Mutational analysis of a nanobody against an Enterococcus asini flavodoxin domain-containing protein

The target is a flavodoxin domain-containing protein from Enterococcus asini.

Target sequence: MEKVVIYATKTGTSAAVAEKIAQEQKAERYSYKEMPSLTKEQAVIYVGSIYAGQILGLEKVAKRLAAASEVTLVTVGLMAPELAETQKLRAAAIKKAQSKGDFLLGAHFSLQGSLDLDKLSFPQRTLIKAMYKQGKKNPTGELGSIVTALENFQPFEWIQVTEVLEKLSV

Starting nanobody (VHH), numbered sequentially along the chain: EVKLVESGGGLVQPGGSLRLSCAASGFTISLAFMGWYRQTPGKQRDLVADISSGGGADYGDSVKGRFTISRDNTKNTVYLQMNSLKPEDTAVYYCAAIFLFDLAEIYWGQGTQVTVSS

In silico complex, binder last:
């Protein structure tokens, strides 16, 4: 089965993840905007950034992805993948994309990206800090749990990609 | 496409009231932490009120007690009720959103002018 890596990125993390996966899988890599026609002899690995709660580009190319034998989905978002809200939003985004094209979902890996507040605009930092302040008022609430996870910010952990690659080799 | 559209600005006398609206499309406001900013020429945008997805609100000191931020999830809209308006409240008011699951982007409306003068 020939593997093809398709990526969609806003800030470059998903492109870097896609490049690493493509190198290790010895697969061709394409931006979702420039992807080739697919066949049932091909399996797709789609690496997509989260944008506005959706998987970037996936709805736009869903019909074309349906030509492949299956799609493995790798999503990159800032929120911890184990949070119930993260899982719910991902499931909803996948179902919405599948309504646009009947591709077969093989596996889904959710990766946690990173955020450097010092690289953000002053108004953006101000609103994020206001969000942190409100979350701390009720640490066990929904916002409080999200804020706590974000305050434990870590650089992007490449071990997440190694774990994906190990599971793809099976 | 994410889009924020402000409305409700205008000219009002000191002591008057205005209600600003920020209609969101391309996402549900339950996924966002939202705020109202204001800006005068030559100055940076100041956050004057913010509201969480659960409805919690905070205010800047200069507007506390006079302004109320609120949300209506069924209309996908955030409001700013501005009472006891002063000449110092004259500014362009902007709605802004950040998504709880993607903080790398801030989304802005185009702004609505509020002018408080006699």
């Amino acid at each position: 089965m020939e593997k093809v890596v398709i990526y969609a990125t806003k800030t470059g993390t998903s492109a870097a993840v896609a490049e690493k996966i493509a190198q290790e899988q010895k697969a061709e890599r394409y931006s979702y905007k420039e992807m080739p026609s697919l066949t049932k002899e091909q399996a797709v690995i789609y690496v997509g950034s989260i944008y506005a709660g959706q998987i970037l580009g996936l709805e736009k190319v869903a019909k074309r992805l349906a030509a492949a034998s299956e799609v493995t989905l790798v999503t990159v978002g800032l929120m911890a993948p184990e949070l119930a809200e993260t899982q719910k939003l991902r499931a909803a985004a996948i179902k919405k994309a599948q309504s646009k094209g009947d591709f077969l979902l093989g596996a889904h890996f959710s990766l946690q990206g990173s955020l450097d507040l010092d690289k953000l605009s002053f108004p953006q930092r101000t609103l994020i800090k206001a969000m942190y302040k409100q979350g701390k008022k009720n640490p066990t609430g929904e916002l409080g749990s999200i804020v706590t996870a974000l305050e434990n910010f870590q650089p992007f952990e490449w071990i997440q990609v190694t774990e994906v690659l190990e599971k793809l080799s099976v | 496409e994410v889009k924020l559209v402000e409305s409700g600005g205008g000219l009002v006398q000191p002591g008057g009231s205005l209600r600003l609206s920020c209609a969101a499309s391309g996402f549900t406001i339950s996924l966002a932490f939202m705020g109202w900013y204001r800006q005068t020429p030559g100055k940076q945008r100041d956050l004057v009120a913010d509201i969480s997805s659960g409805g919690g609100a905070d205010y800047g000191d200069s507007v506390k007690g006079r302004f109320t931020i609120s949300r209506d999830n069924t209309k996908n809209t955030v409001y700013l009720q501005m009472n006891s308006l002063k000449p110092e409240d004259t500014a362009v008011y902007y709605c802004a959103a950040i998504f709880l699951f993607d903080l790398a982007e801030i989304y802005w409306g185009q702004g609505t002018q509020v002018t408080v003068s006699s």

All structures and outcomes described here are computed predictions, and none is a laboratory measurement.

Candidate 1. If A104D is introduced, the starting design is predicted to be matched as a binder. Alanine and aspartate at this CDR3 position both hydrogen-bond through their backbone to target Q124, and the carboxylate finds no partner. Nearby, binder D102 gains contact with target Y51 and binder E105 with target K10, without evident benefit. The starting sequence remains the working design.

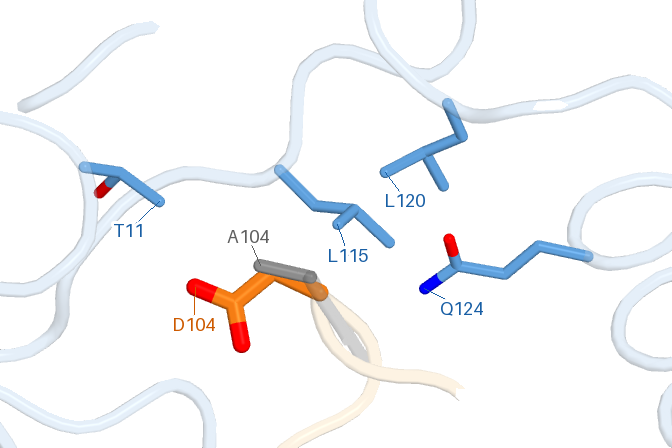
A104D is shown with the old side chain in gray, the new one in orange and target T11, L115, L120 and Q124 in blue. Throughout, dashed lines are the polar contacts of just the one model drawn; the text goes by what most predictions agree on, which may be fewer bonds.

Candidate 2. Incorporating I106A is predicted to reduce affinity sharply. The CDR3 isoleucine rests against target Q124, and alanine would remove most of that packing surface. The mutant cannot be placed reliably on the target, so a need for bulk here is only an inference. I106 is retained.

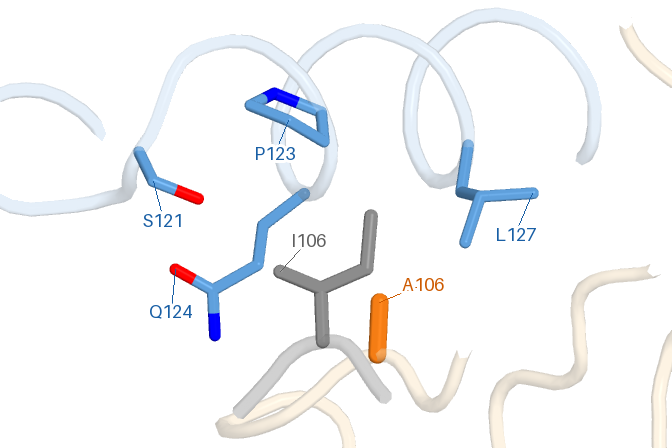
I106A is shown beside target S121, P123, Q124 and L127.

Candidate 3. A57T+F101E+D102N pushes predicted binding upward. In CDR3, F101 lies against target M79, L89 and I146. The glutamate instead contacts target I50, G77 and M79, hydrogen-bonds to the backbone of L78 and M79, and forms a salt bridge with R90. Binder positions 57 (CDR2) and 102 (CDR3) stay peripheral. Elsewhere, binder G26 gains a backbone hydrogen bond to target Q54, and binder D58 a salt bridge with target K133. This comparison cannot apportion credit among the mutations, and all three enter the working design.

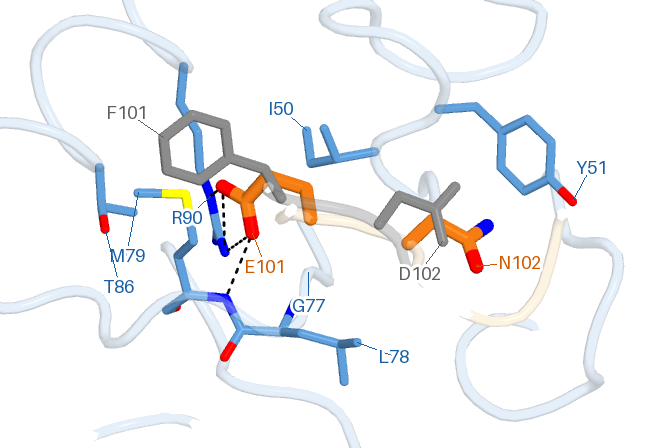
F101E+D102N is shown with target I50, Y51, G77, L78, M79 and R90.

Candidate 4. With N102D, the candidate is expected to bind about as well as the working design. The asparagine only grazes target I50, Y51 and L78, while the similarly sized aspartate packs against Y51. This neutral reversal suggests that D102N contributes little to the preceding gain. N102 stays.

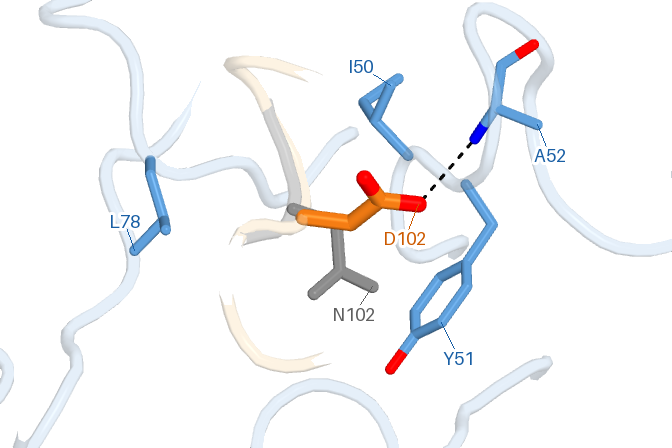
N102D is shown near target I50, Y51, A52 and L78.

Candidate 5. Incorporating F33Y leaves predicted affinity essentially unaltered. In CDR1, either ring lies on the target helix bearing L127, A130, M131 and Q134. Tyrosine also reaches target L143 and hydrogen-bonds to the A130 backbone. However, binder D50 and G56 lose their hydrogen bonds to target Q134 as the backbone of binder T57 engages it, so gains and losses may cancel. F33 is kept.

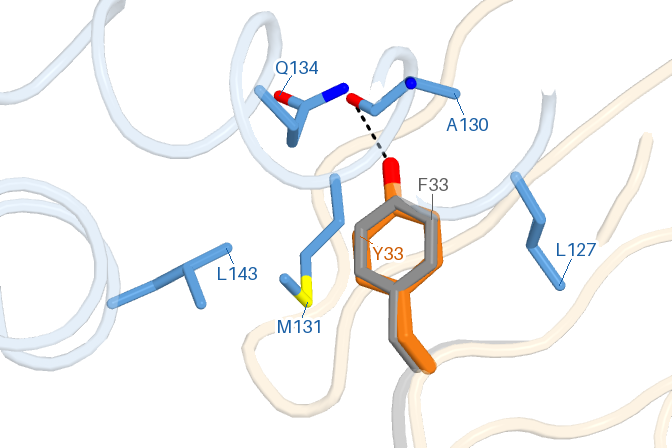
F33Y is shown with target L127, A130, M131, Q134 and L143.

Candidate 6. S52V moves predicted binding downward. The CDR2 serine hydrogen-bonds to target Q134, whereas valine, which has no hydroxyl, only packs against Q134 and L143. Binder L100 also gains contact with target L143, but the added packing apparently fails to replace the polar interaction. The working design keeps S52.

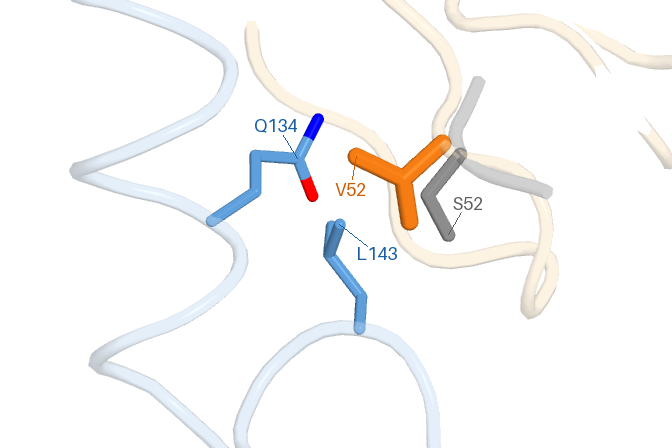
S52V is shown beside target Q134 and L143.

Candidate 7. If F33M+L103K+A104G is introduced, the working design is predicted to remain by far the better binder. No reliable bound structure emerges, so the new contacts are unknown. Binder L103 sits among target L78, L115, I128 and M131, where a lysine charge would probably be costly to bury. Removing the F33 ring and loosening CDR3 with glycine could also contribute. The effects cannot be separated, and none of the mutations is kept.

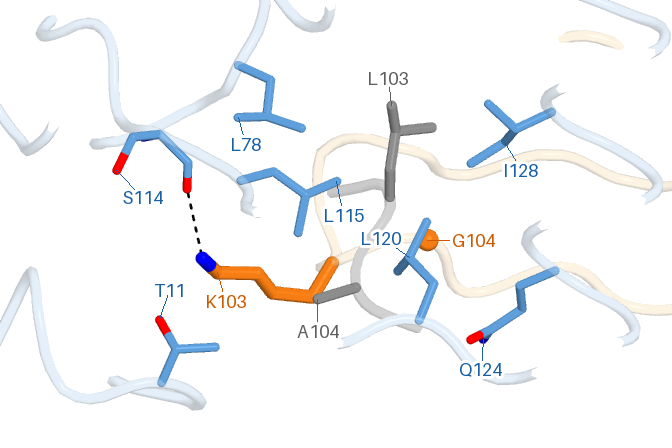
L103K+A104G is shown among target T11, L78, L115, Q124 and I128.

Candidate 8. Incorporating E101F greatly reduces predicted affinity. The restored phenylalanine touches target M79 and L89, but cannot reproduce the glutamate's salt bridge with target R90 and loses the hydrogen bonds to the L78 and M79 backbone. Binder G26 also releases target Q54. This reversal isolates position 101 and suggests that the site, despite its nonpolar side chains, favors a carboxylate. E101 is retained.

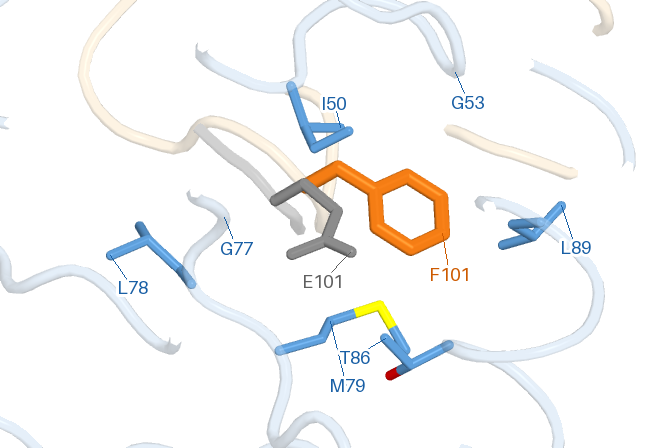
E101F is shown with target I50, G77, L78, M79 and L89.

Candidate 9. F27I moves predicted binding in neither direction. Both side chains at this CDR1 position make only glancing contact with target A52, which may explain the tolerance. Binder G26 loses its hydrogen bond to target Q54, and binder Y107 its packing against target Y51, so neither interaction appears essential here. The working design is unchanged.

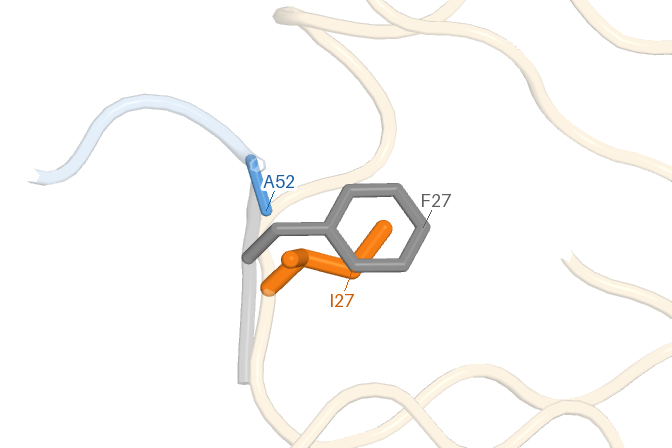
F27I is shown near target A52.

Candidate 10. With L100A, the candidate is predicted to outperform the working design as a binder. The CDR3 leucine contacts target M79, M131 and I146, while alanine keeps only M79. The contacts alone do not explain the gain, although a smaller side chain might relieve crowding beside binder E101. L100A joins the working design.

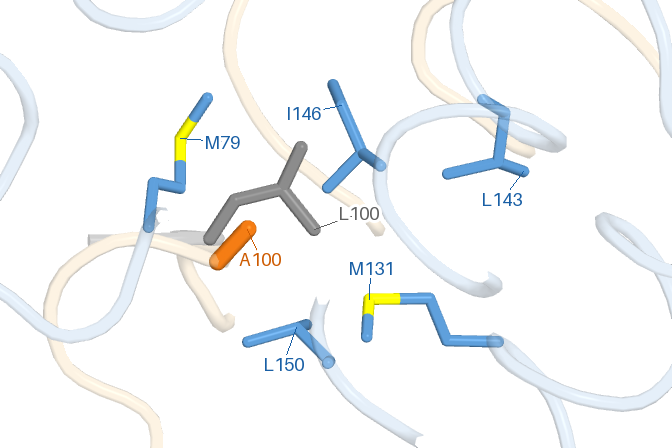
L100A is shown among target M79, M131, L143, I146 and L150.

Candidate 11. Incorporating S52Y is expected to reduce affinity severely. Tyrosine gives up the serine's hydrogen bond to target Q134 and lies against target L143. Binder F33 leaves target L127, A130 and Q134 for E142 and I146, and binder S53 hydrogen-bonds to target E142. The large ring appears to displace this part of the interface, compounding the polar loss also seen with valine. S52 stays.

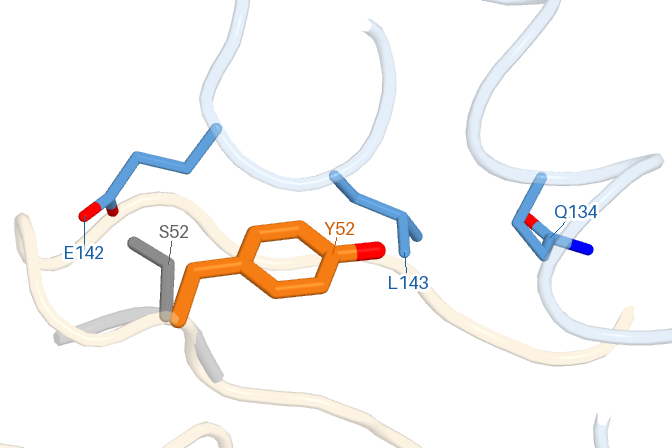
S52Y is shown with target Q134, E142 and L143, with the old binder superimposed on the new pose.

Candidate 12. A104D pushes modelled binding upward. The backbone hydrogen bond to target Q124 persists, and the aspartate now packs against target T11 and Y51 and hydrogen-bonds to Y51. Binder N102 gains a hydrogen bond to the target A52 backbone, binder E105 a salt bridge with target K10, and binder A100 contact with target I146. The same mutation is neutral in candidate 1, so the intervening changes probably allow CDR3 to use the carboxylate. A104D is carried forward.

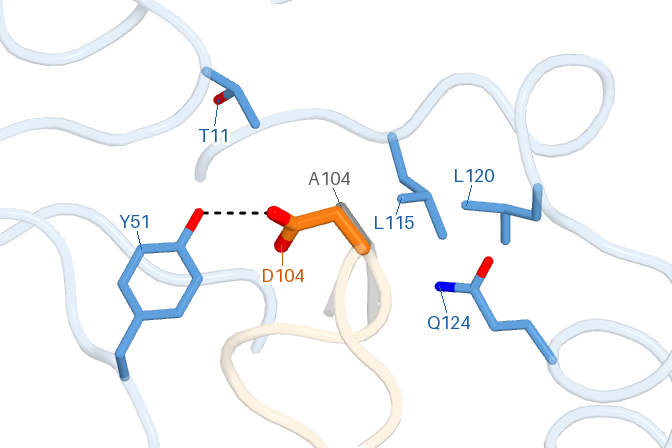
A104D is shown with target T11, Y51, L115, L120 and Q124.

Candidate 13. If T57S is introduced, the working design is expected to be equalled as a binder. Threonine and serine both lie at the margin of contact with target Q134, so the lost methyl group probably does little at the interface. T57 is kept.

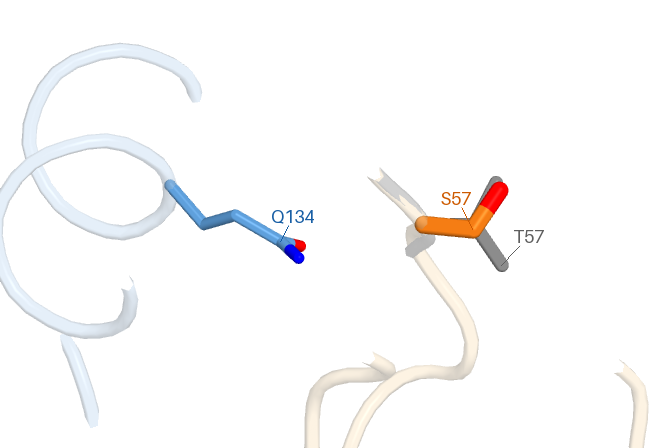
T57S is shown near target Q134.

Candidate 14. Incorporating N102W strongly reduces computed affinity. The asparagine packs against target Y51 and hydrogen-bonds to the A52 backbone. Tryptophan spreads across target K10, T11, S49 and Y51 but loses that bond. Binder E101 also comes near the like charge of target E142, and binder D58 loses its salt bridge with target K137, suggesting that the bulky ring disturbs the wider interface. N102 is retained.

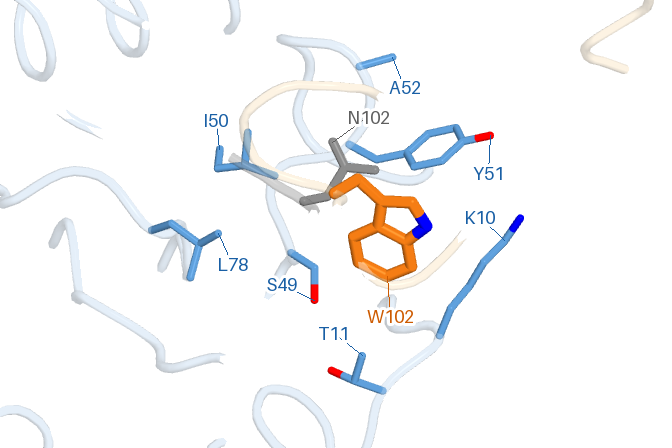
N102W is shown with target K10, T11, S49, Y51 and A52.

Candidate 15. D104Y drives predicted binding steeply downward. Tyrosine keeps the contacts with target T11 and Q124, but leaves target Y51 to pack against L115, K119 and L120 and hydrogen-bond to the D116 backbone. Binder N102 and G26 lose their hydrogen bonds to target A52 and Q54, respectively. The new packing seems a poor substitute for the polar network around target Y51. D104 stays.

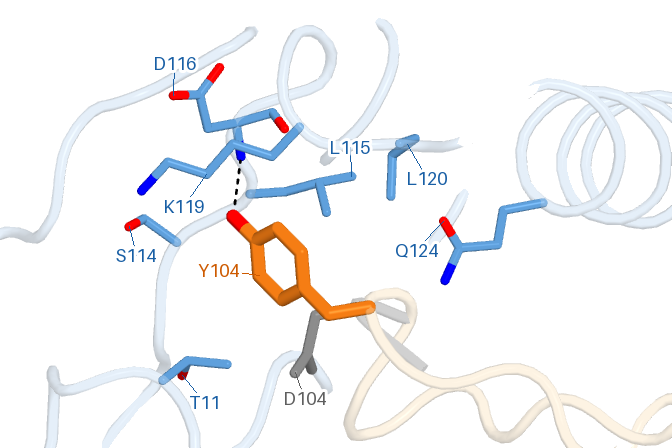
D104Y is shown among target T11, L115, D116, K119, L120 and Q124.

Candidate 16. With T57A+N102D+E105D, the candidate is predicted to bind far less well than the working design. Binder position 57 remains marginal, while D102 loses the asparagine's packing against target Y51 and its bond to the A52 backbone. In CDR3, the shorter D105 keeps the salt bridge with target K10 but no longer packs against K10 or Y51. Binder S52 and D58 also lose their bonds to target Q134 and K133, respectively. No single mutation can be blamed from this comparison, and none is adopted.

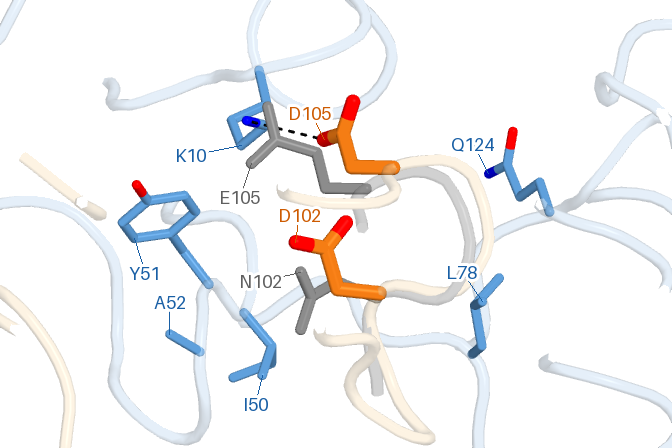
N102D+E105D is shown with target K10, I50, Y51, A52, L78 and Q124.

Candidate 17. Incorporating N102D alone reduces predicted affinity sharply. Aspartate preserves both the packing against target Y51 and the hydrogen bond to the A52 backbone, so the contacts do not account for the loss. The mutation is neutral in candidate 4, which lacks A100 and D104. One possibility is that another negative charge becomes unfavorable once the binder loop carries E101, D104 and E105 together. N102 is kept.

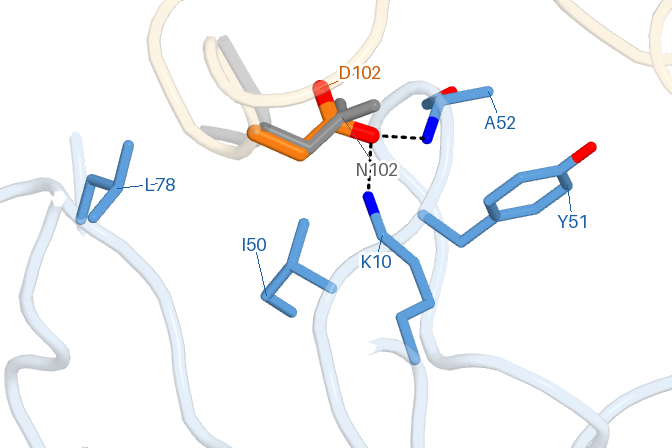
N102D is shown beside target K10, I50, Y51, A52 and L78.

The best design overall is candidate 12, which carries A57T+L100A+F101E+D102N+A104D. It is predicted to bind far better than the starting nanobody, and its interface is modelled with confidence.

Final sequence: EVKLVESGGGLVQPGGSLRLSCAASGFTISLAFMGWYRQTPGKQRDLVADISSGGGTDYGDSVKGRFTISRDNTKNTVYLQMNSLKPEDTAVYYCAAIFAENLDEIYWGQGTQVTVSS

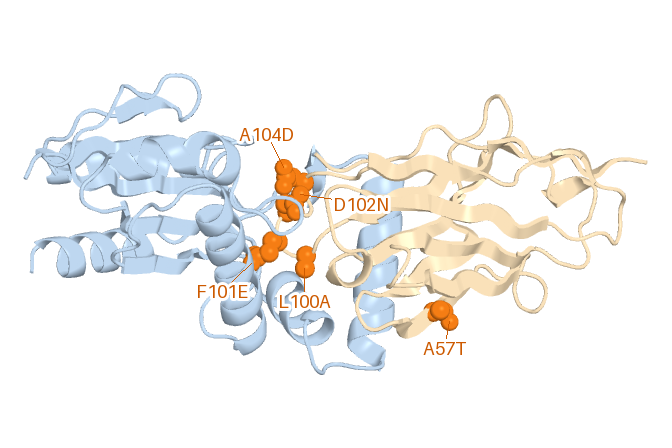
The final complex is shown with the target in pale blue, the binder in pale orange and the side chains that differ from the start as orange spheres.

The predictions favor a binder whose CDR3 combines nonpolar packing with well-placed polar groups. Glutamate at 101 engages target R90 and the backbone of L78 and M79. Binder N102, D104 and E105 gather around target K10, T11, Y51 and A52, while alanine is preferred to leucine at 100. Hydrophobic binder residues F33, I98, L103 and I106 cover the target helix from Q124 to Q134, supported by framework Y37 and L47. In CDR2, the small hydroxyl side chain of S52 suits target Q134, and binder D58 pairs with target K133 and K137.

The modelled interface tolerates conservative changes at binder positions 27, 33 and 57. It disfavors the aromatic residues tried at 52, 101, 102 and 104, valine at 52, truncation of I106, and aspartate at 102 once A100 and D104 are present. In CDR3 especially, the favored side chain depends on its neighbors, and extra packing is a poor trade for an established polar interaction.